# Reshaping a minibinder against a Pseudomonas syringae DUF4019 protein

How can a small helical protein cover exposed aromatic rings while also satisfying the polar groups around them? This site on a DUF4019 domain-containing protein from the Pseudomonas syringae group combines a phenylalanine-rich surface, a strand with backbone groups free to pair, and a rim of amides and charges. Every complex described here is a computed model, and every outcome is a prediction rather than a measurement.

Target sequence: MFTCAFNAVADEPYDGIPDALLSKLAVNDYEGAVDSIFSNMKDDQAAQFKAGFLSTAKEWGNYTYSELYRTEAIGSRLVRLTYIIGTDKRPMMLTMTLYKPTQRWDIRGFQFTTKLDEIMKQSVVND

Starting binder, 84 residues: EDFEELVERMTKEFSKEMKRAIKALKEGDLSDLDYIRKLYKSAKGMYAFFQLYEPDEETYKLIKEYEKLFKEFKRLLEEVEENQ

The two are predicted to dock like this:
Amino acid sequence: MFTCAFNAVADEPYDGIPDALLSKLAVNDYEGAVDSIFSNMKDDQAAQFKAGFLSTAKEWGNYTYSELYRTEAIGSRLVRLTYIIGTDKRPMMLTMTLYKPTQRWDIRGFQFTTKLDEIMKQSVVND
Amino acid sequence: EDFEELVERMTKEFSKEMKRAIKALKEGDLSDLDYIRKLYKSAKGMYAFFQLYEPDEETYKLIKEYEKLFKEFKRLLEEVEENQ
């Protein structure tokens, strides 16, 4: 009896871009999360920008969960993913716009908010 | 402090510092060149961040002003560095 054997291991969706970012957030590594999006932000580049960001990020709490809230696809090569990211202090929302021009996915944009009112506006969007 | 407020504050602060650096470079005042070089590295990183960040409408205006300043800052600093 022949079975059609596919490899059980699938590549991470979107060339692993969302998982790379979320895995850094899962260990409260906001610097690593920024660096996962921006390959040209090396150790000493943007030091003042990252220091200000990281100092404020402490106020947002420690990661507890993330959840993919919405996937908005236009065809097979353009997608916007919206995640709710929870901490012990507040919910946050991260949106990533991804595009596949040829063989690999690229991040083309992102939005991030810690404002509850902005997060709650997403809940009024009908399917 | 919310993320959006942090971005607005930092954008305004960096724009202010770039205006000072641009003025110094135009006047040939290189007494703080080491600081200006450090500012450029951070401003370049923040510029790259803004190429991907999708801001709200108020922040968008601040970011566009920042981008204009950065392009002028970069041009002036490169001219100075070529003469060093």
């Amino acid at each position: 009896m022949f079975t059609c054997a596919f490899n059980a291991v699938a590549d991470e969706p979107y060339d692993g871009i969302p998982d790379a970012l979320l895995s850094k957030l899962a260990v409260n590594d906001y610097e690593g999360a920024v660096d996962s999006i921006f390959s040209n932000m090396k150790d000493d580049q943007a030091a003042q920008f990252k220091a200000g960001f990281l100092s404020t990020a402490k106020e947002w709490g420690n990661y507890t969960y993330s959840e993919l809230y919405r996937t908005e696809a236009i065809g097979s090569r353009l997608v916007r993913l919206t995640y709710i990211i929870g901490t012990d202090k507040r919910p946050m929302m991260l949106t990533m716009t991804l595009y596949k021009p040829t063989q690999r996915w690229d991040i083309r944009g992102f939005q991030f908010t810690t404002k509850l009112d902005e997060i709650m506006k997403q809940s009024v969007v009908n399917d | 402090e919310d993320f959006e407020e942090l971005v607005e504050r930092m954008t305004k602060e960096f724009s202010k510092e770039m205006k000072r650096a641009i003025k110094a470079l135009k006047e040939g005042d290189l007494s703080d060149l080491d600081y200006i070089r450090k500012l450029y590295k951070s401003a370049k990183g923040m510029y790259a961040f803004f190429q991907l960040y999708e801001p709200d409408e108020e922040t968008y205006k601040l970011i566009k002003e920042y981008e204009k300043l950065f392009k002028e800052f970069k041009r002036l600093l490169e001219e100075v560095e070529e003469n060093q």

Each mutant is built from and compared with the reference, the best design so far. Residues belong to the binder unless labeled as the target's.

## M10Y and S42N

M10, in helix 1, lies against target F49 and G52, while S42, in helix 2, touches target Q48. Together, the replacements are predicted to strengthen binding, and this mutant becomes the reference.

Y10 keeps methionine's partners and also reaches target Q48. N42 rests against target A46 and Q48 and hydrogen-bonds to the backbone of target A47 and Q48. The broader ring, the longer polar side chain or both could account for the gain.

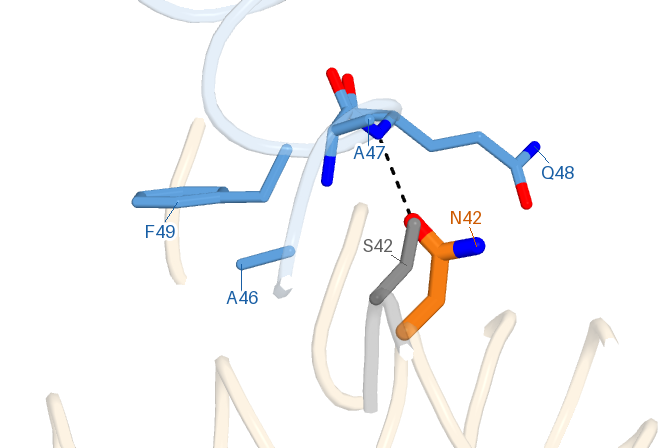
S42N beside target A46, A47, Q48 and F49, with the old side chain gray, the new one orange and target residues blue. In every panel, a dashed line is a polar contact in that particular model; the description keeps to bonds found in a majority of the models.

## F3M, E8K, Y10E and K74E

F3 nestles against target F53, W60 and F112, and Y10 covers target Q48, F49 and G52. E8 and K74 make no lasting contact. Predicted affinity decreases sharply.

M3 misses target W60, and E10 retains only target F49. Putting a carboxylate against that hydrophobic ring is a plausible cause.

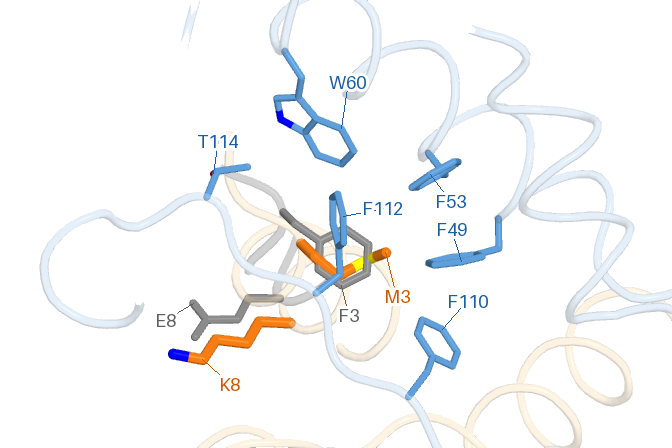
F3M and E8K, with target F49, F53, W60 and F112.

## F3M, E13K, T59E and L77Y

Of these residues, only F3 engages the target, at the aromatic cluster and through a backbone hydrogen bond to target T114. The mutant is predicted to stabilize the complex, and all four replacements enter the reference.

Here M3 preserves phenylalanine's contacts, and K13 adds a hydrogen bond to target Q48. Since E59 and Y77, in helix 3, stay off the interface, lysine's long reach is an attractive explanation, though its effect is not isolated.

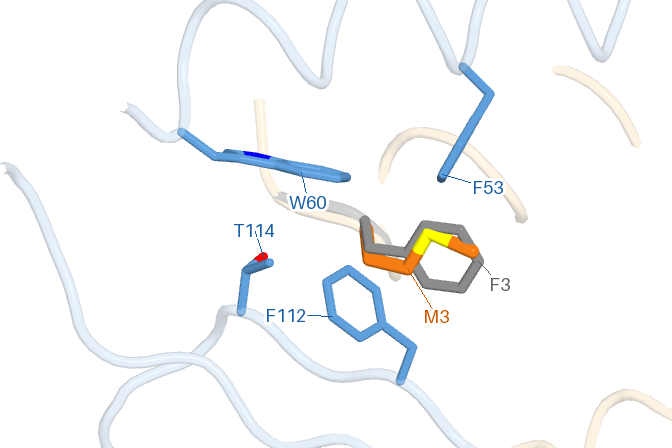
F3M among target F53, W60, F112 and T114.

## Y10M and K13E

In the new reference, Y10 hydrogen-bonds to the backbone of target Q48, and K13 also bonds to that residue. Restoring their starting identities is predicted to weaken binding greatly.

These bonds disappear, and M10 falls short of target G52. This suggests that the polar contacts around target Q48 matter, without separating the two positions.

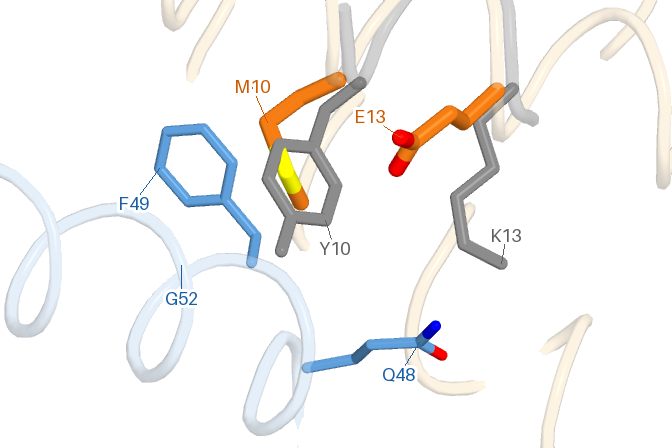
Y10M and K13E near target Q48, F49 and G52.

## F14Y and L52V

F14 leans on target Q48. L52, at the end of helix 2, contacts target F38, R108 and F110 and pairs with the backbone of the last. The replacements are predicted to destabilize the complex substantially.

Y14 gains a hydrogen bond to target Q48. V52 keeps the backbone pairing but loses target F38 and R108, so valine may be too short.

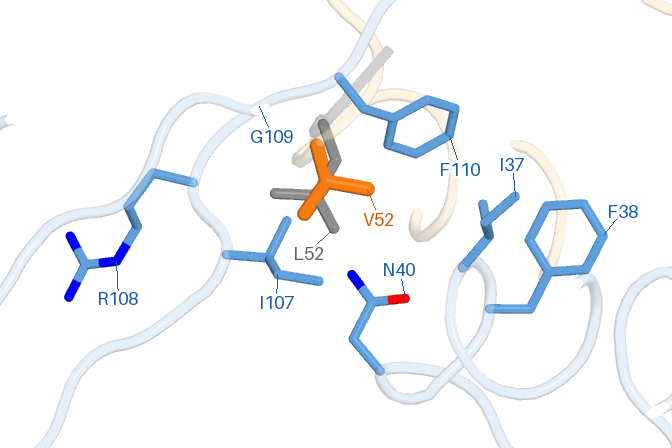
L52V beside target F38, I107, R108 and F110.

## Y10R and A48S

Y10 spans target Q48, F49 and G52, whereas A48, in helix 2, only grazes target F38. Predicted affinity decreases steeply.

No reliable bound arrangement emerges, so contacts cannot explain the loss. A flexible, charged arginine may be a poor substitute for an aromatic ring.

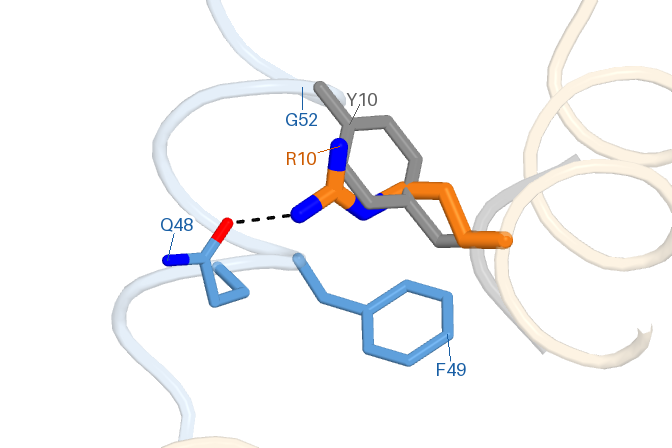
Y10R with target Q48, F49 and G52.

## E1R, L6E, F49W and Y53F

E1 hydrogen-bonds to target T56, and L6 lies across target F49, G52, F53 and T56. Binder F49 meets target F38, F49 and F110, while Y53 touches target F110. This combination is predicted to weaken binding severely.

The binder's placement is uncertain. Burying a charge at position 6 or crowding position 49 could be responsible.

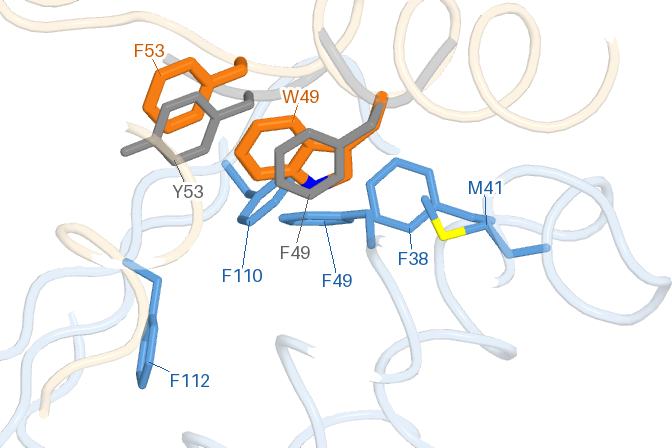
F49W and Y53F laid onto the reference pose, near target F38, M41, F49 and F110.

## L6Q, Y10M, A48G and L52I

L6 and Y10 share target F49 and G52, while A48 and L52 border target F38. The mutant is predicted to destabilize the complex greatly.

Its model is too uncertain to supply contacts. Glutamine brings polarity to a hydrophobic patch and glycine tends to loosen helices, so several causes are possible.

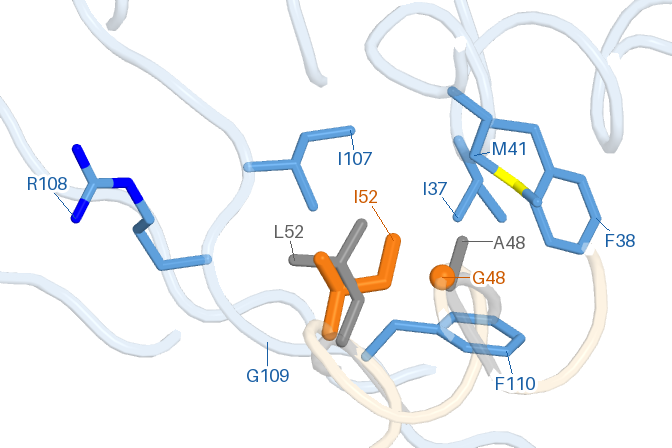
L52I and A48G near target I37, F38, R108 and F110.

## K71Y and K74E

Both lysines sit in helix 3 without a stable target partner. Predicted affinity is essentially unchanged, and the reference stays.

Neither new side chain engages the target, which probably explains the tolerance. K74E is therefore an unlikely cause of the loss in the earlier mutant containing it.

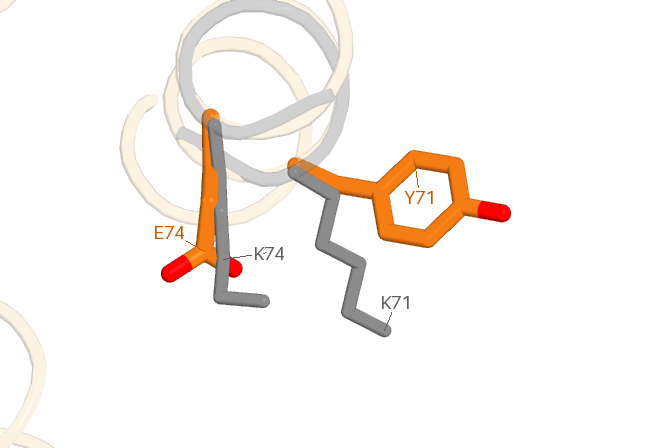
K71Y and K74E, with no target residue close enough to draw.

## M3F, L6F, S15I and L52I

M3 contacts target F53, W60 and F112, and L6 also reaches target F53. L52 rests on target F38, R108 and F110, while S15 has no partner. Predicted affinity decreases markedly.

F3 misses target W60, F6 misses target F53, and I52 gains target I37 but stops packing against target F110. The added rings may shift the start of helix 1, since E1 also releases target T56.

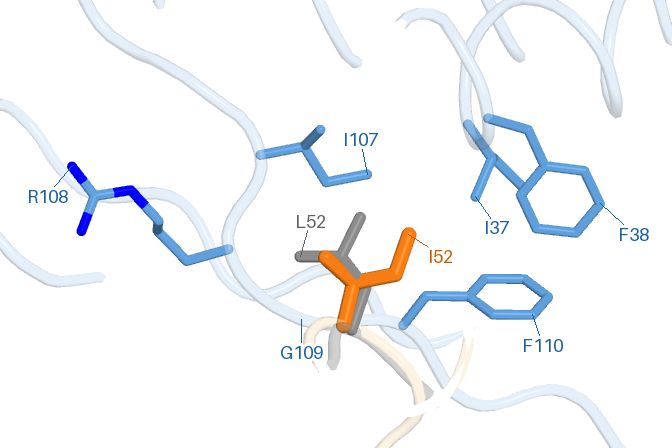
L52I among target I37, F38, R108 and F110.

## Q51I and L52M

Q51 brushes target R108, next to where L52 meets target F38, R108 and F110. This pair is predicted to weaken binding considerably.

I51 makes no lasting contact and E4 loses its bond to target T113, yet M52 keeps leucine's partners and adds target I107. The contacts do not readily explain so large a loss.

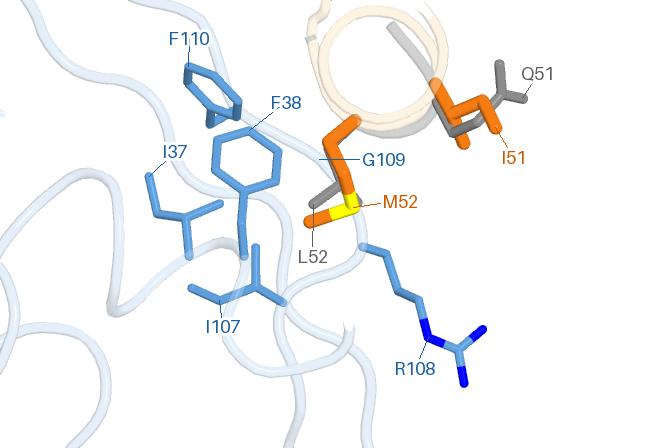
L52M and Q51I beside target F38, I107, R108 and F110.

## L6Y, K41F, M46N and A48N

L6 and M46 press against target F49, K41 forms a salt bridge with target D44, and A48 skims target F38. The replacements are predicted to destabilize the complex severely.

The binder adopts a different pose, with Y6 against target I74, R77, L78 and Y99. Losing the salt bridge and the hydrophobic methionine may undermine the original arrangement.

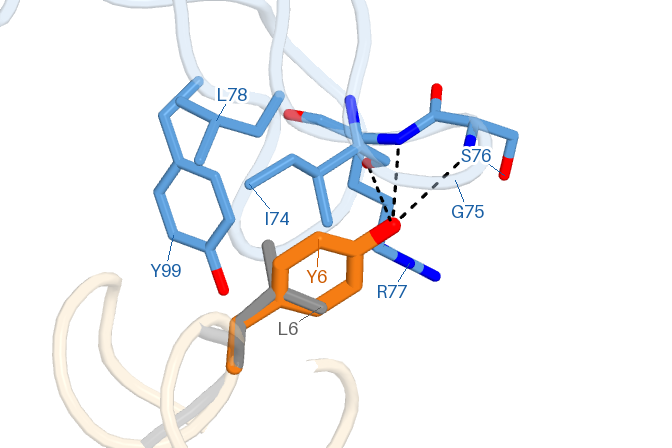
L6Y near target I74, R77, L78 and Y99, with the old binder laid onto the new pose.

## E1W, R9Q, Y10M and K41Y

E1 bonds to target T56, which R9 only grazes. Y10 bonds to target Q48, and K41 pairs with target D44. A large decrease in affinity is predicted.

The model settles on no trustworthy pose. Removing several polar anchors at once is a possible reason.

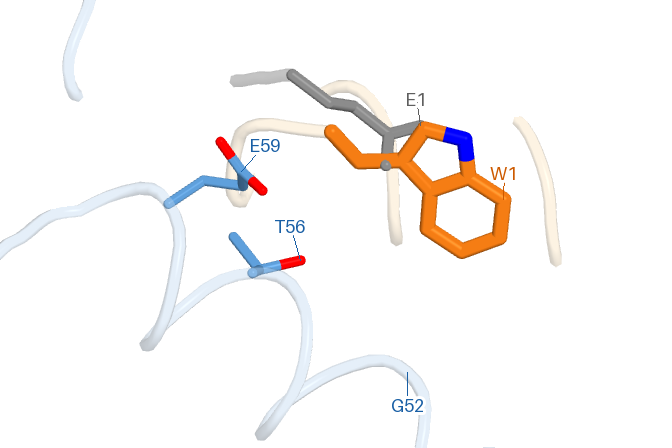
E1W with target G52, T56 and E59.

## Y10E, F50N, E59T and Y77L

Only Y10 holds steady contacts here, with target Q48, F49 and G52. The mutant is predicted to weaken binding greatly.

E10 again retains only target F49, and D2 again loses its salt bridge to target R90. The repetition points toward glutamate at position 10, although F50N could also disturb the binder's fold.

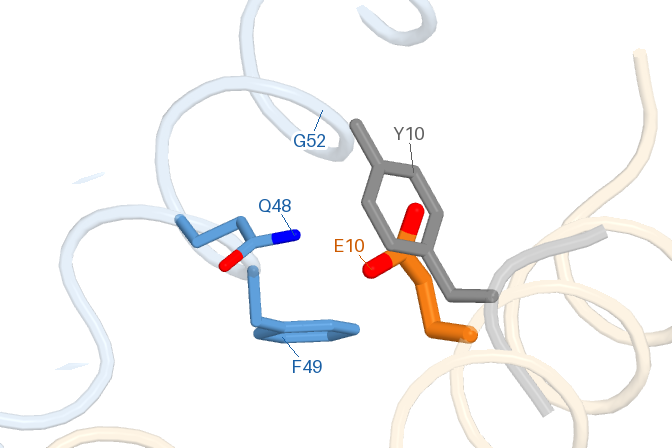
Y10E beside target Q48, F49 and G52.

## E4L and F49L

E4 hydrogen-bonds to target T113 and touches target K115. Binder F49 sits among target F38, F49 and F110. Predicted affinity decreases drastically.

There is no dependable pose to inspect. Leucine offers neither glutamate's hydrogen bonding nor phenylalanine's flat face, and either loss could matter.

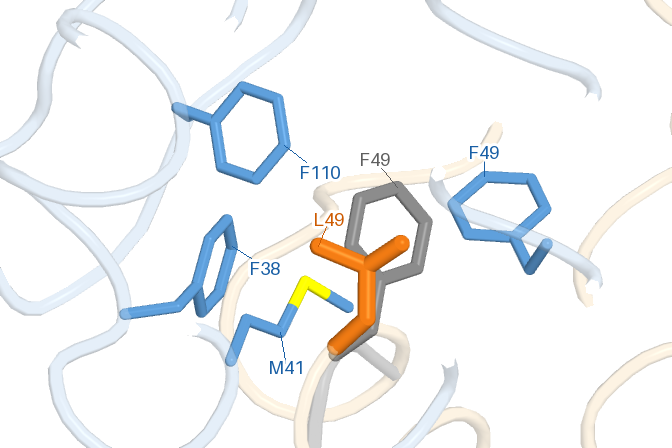
F49L laid onto the reference pose, with target F38, M41, F49 and F110.

## F14W and A48S

F14 contacts target Q48, and A48 lies at the fringe of target F38. These replacements are predicted to destabilize the complex substantially.

W14 additionally reaches target F49, but L6 loses target T56 and K41 loses its salt bridge to target D44. The larger ring may displace its neighbors, though A48S, also present in an earlier losing mutant, remains a suspect.

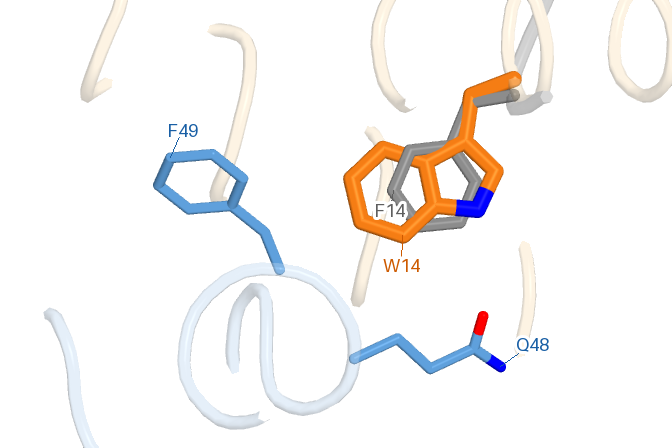
F14W next to target Q48 and F49.

## M3F, Y10M, K13E and E59T

M3 occupies the cluster of target F53, W60 and F112. Y10 and K13 bond to target Q48, and E59 has no partner. These reversions are predicted to weaken binding, though less than Y10M and K13E alone.

F3 matches methionine's contacts, while the bonds to target Q48 vanish, again implicating positions 10 and 13. The contacts leave the milder loss unexplained.

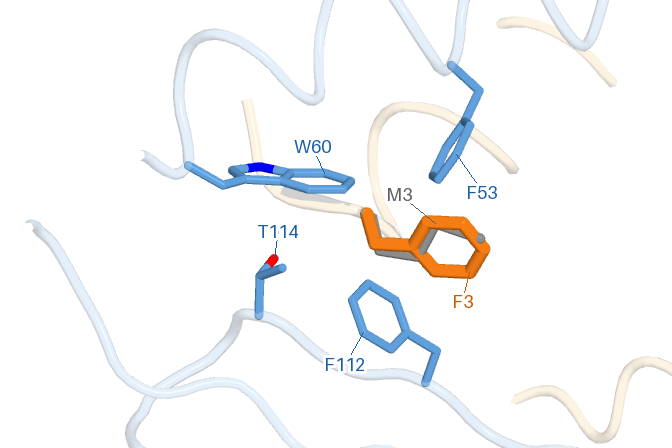
M3F among target F53, W60, F112 and T114.

## D2N, Y10R, N42P and F49W

D2 pairs with target R90, Y10 and N42 bond to the backbone of target Q48, and binder F49 meets the target's phenylalanines. Predicted affinity decreases sharply.

No convincing complex forms in the model. Asparagine removes a charge, proline can distort helix 2 and tryptophan adds bulk, so blame cannot be assigned.

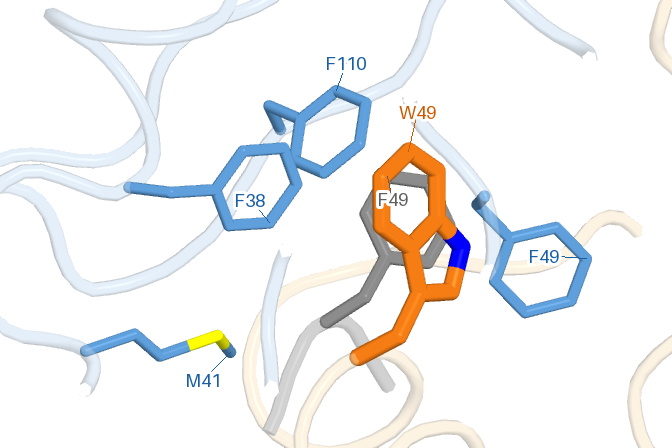
F49W near target F38, M41, F49 and F110.

## Y10M and L52I

Y10 covers target Q48, F49 and G52, and L52 links target F38 with target R108 and F110. The pair is predicted to weaken binding greatly.

M10 touches only target F49. I52 keeps the backbone pairing but again loses packing against target F110, suggesting that branching close to the backbone fits poorly here.

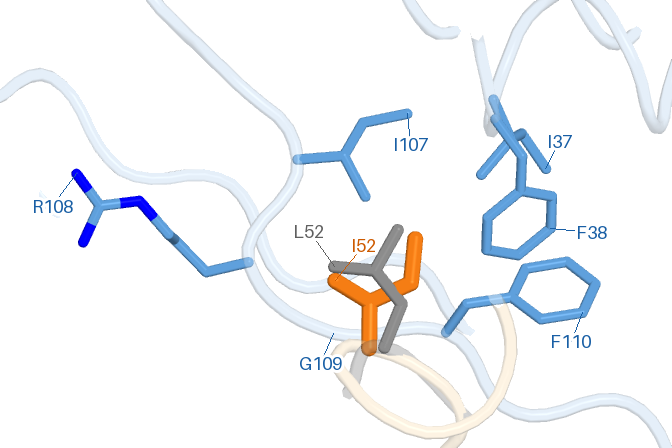
L52I beside target F38, R108, G109 and F110.

## The resulting design

The best design carries M10Y and S42N, followed by F3M, E13K, T59E and L77Y. Its interface is modeled with confidence, and its predicted affinity is far higher than the starting binder's.

Final sequence: EDMEELVERYTKKFSKEMKRAIKALKEGDLSDLDYIRKLYKNAKGMYAFFQLYEPDEEEYKLIKEYEKLFKEFKRLYEEVEENQ

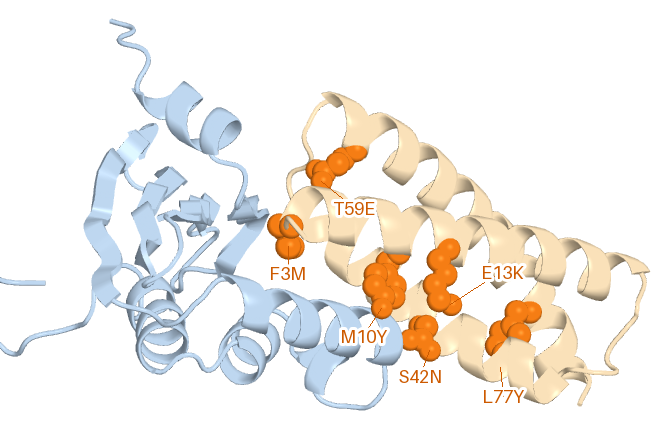
The whole final complex, with the target pale blue, the binder pale orange and side chains that differ from the start as orange spheres.

## What this target wants from a binder

Because replacements always come in groups, preferences at single positions are inferences. The predictions favor a closely fitted hydrophobic center: methionine or phenylalanine at position 3, leucine at 6, methionine at 46, phenylalanine at 49 and leucine at 52. Around target Q48, they favor a hydrogen-bonding ring at 10 (tyrosine), a long donor at 13 (lysine), phenylalanine at 14 and an amide at 42 (asparagine).

The favored models also retain backbone pairing of L52 and E54 with target F110, and salt bridges from D2, K41 and E54 to target R90, D44 and R80, respectively. The predictions disfavor combinations that put charge or methionine at 10, polar or aromatic side chains at 6, larger rings at 14, leucine or tryptophan at 49, or even close relatives of leucine at 52.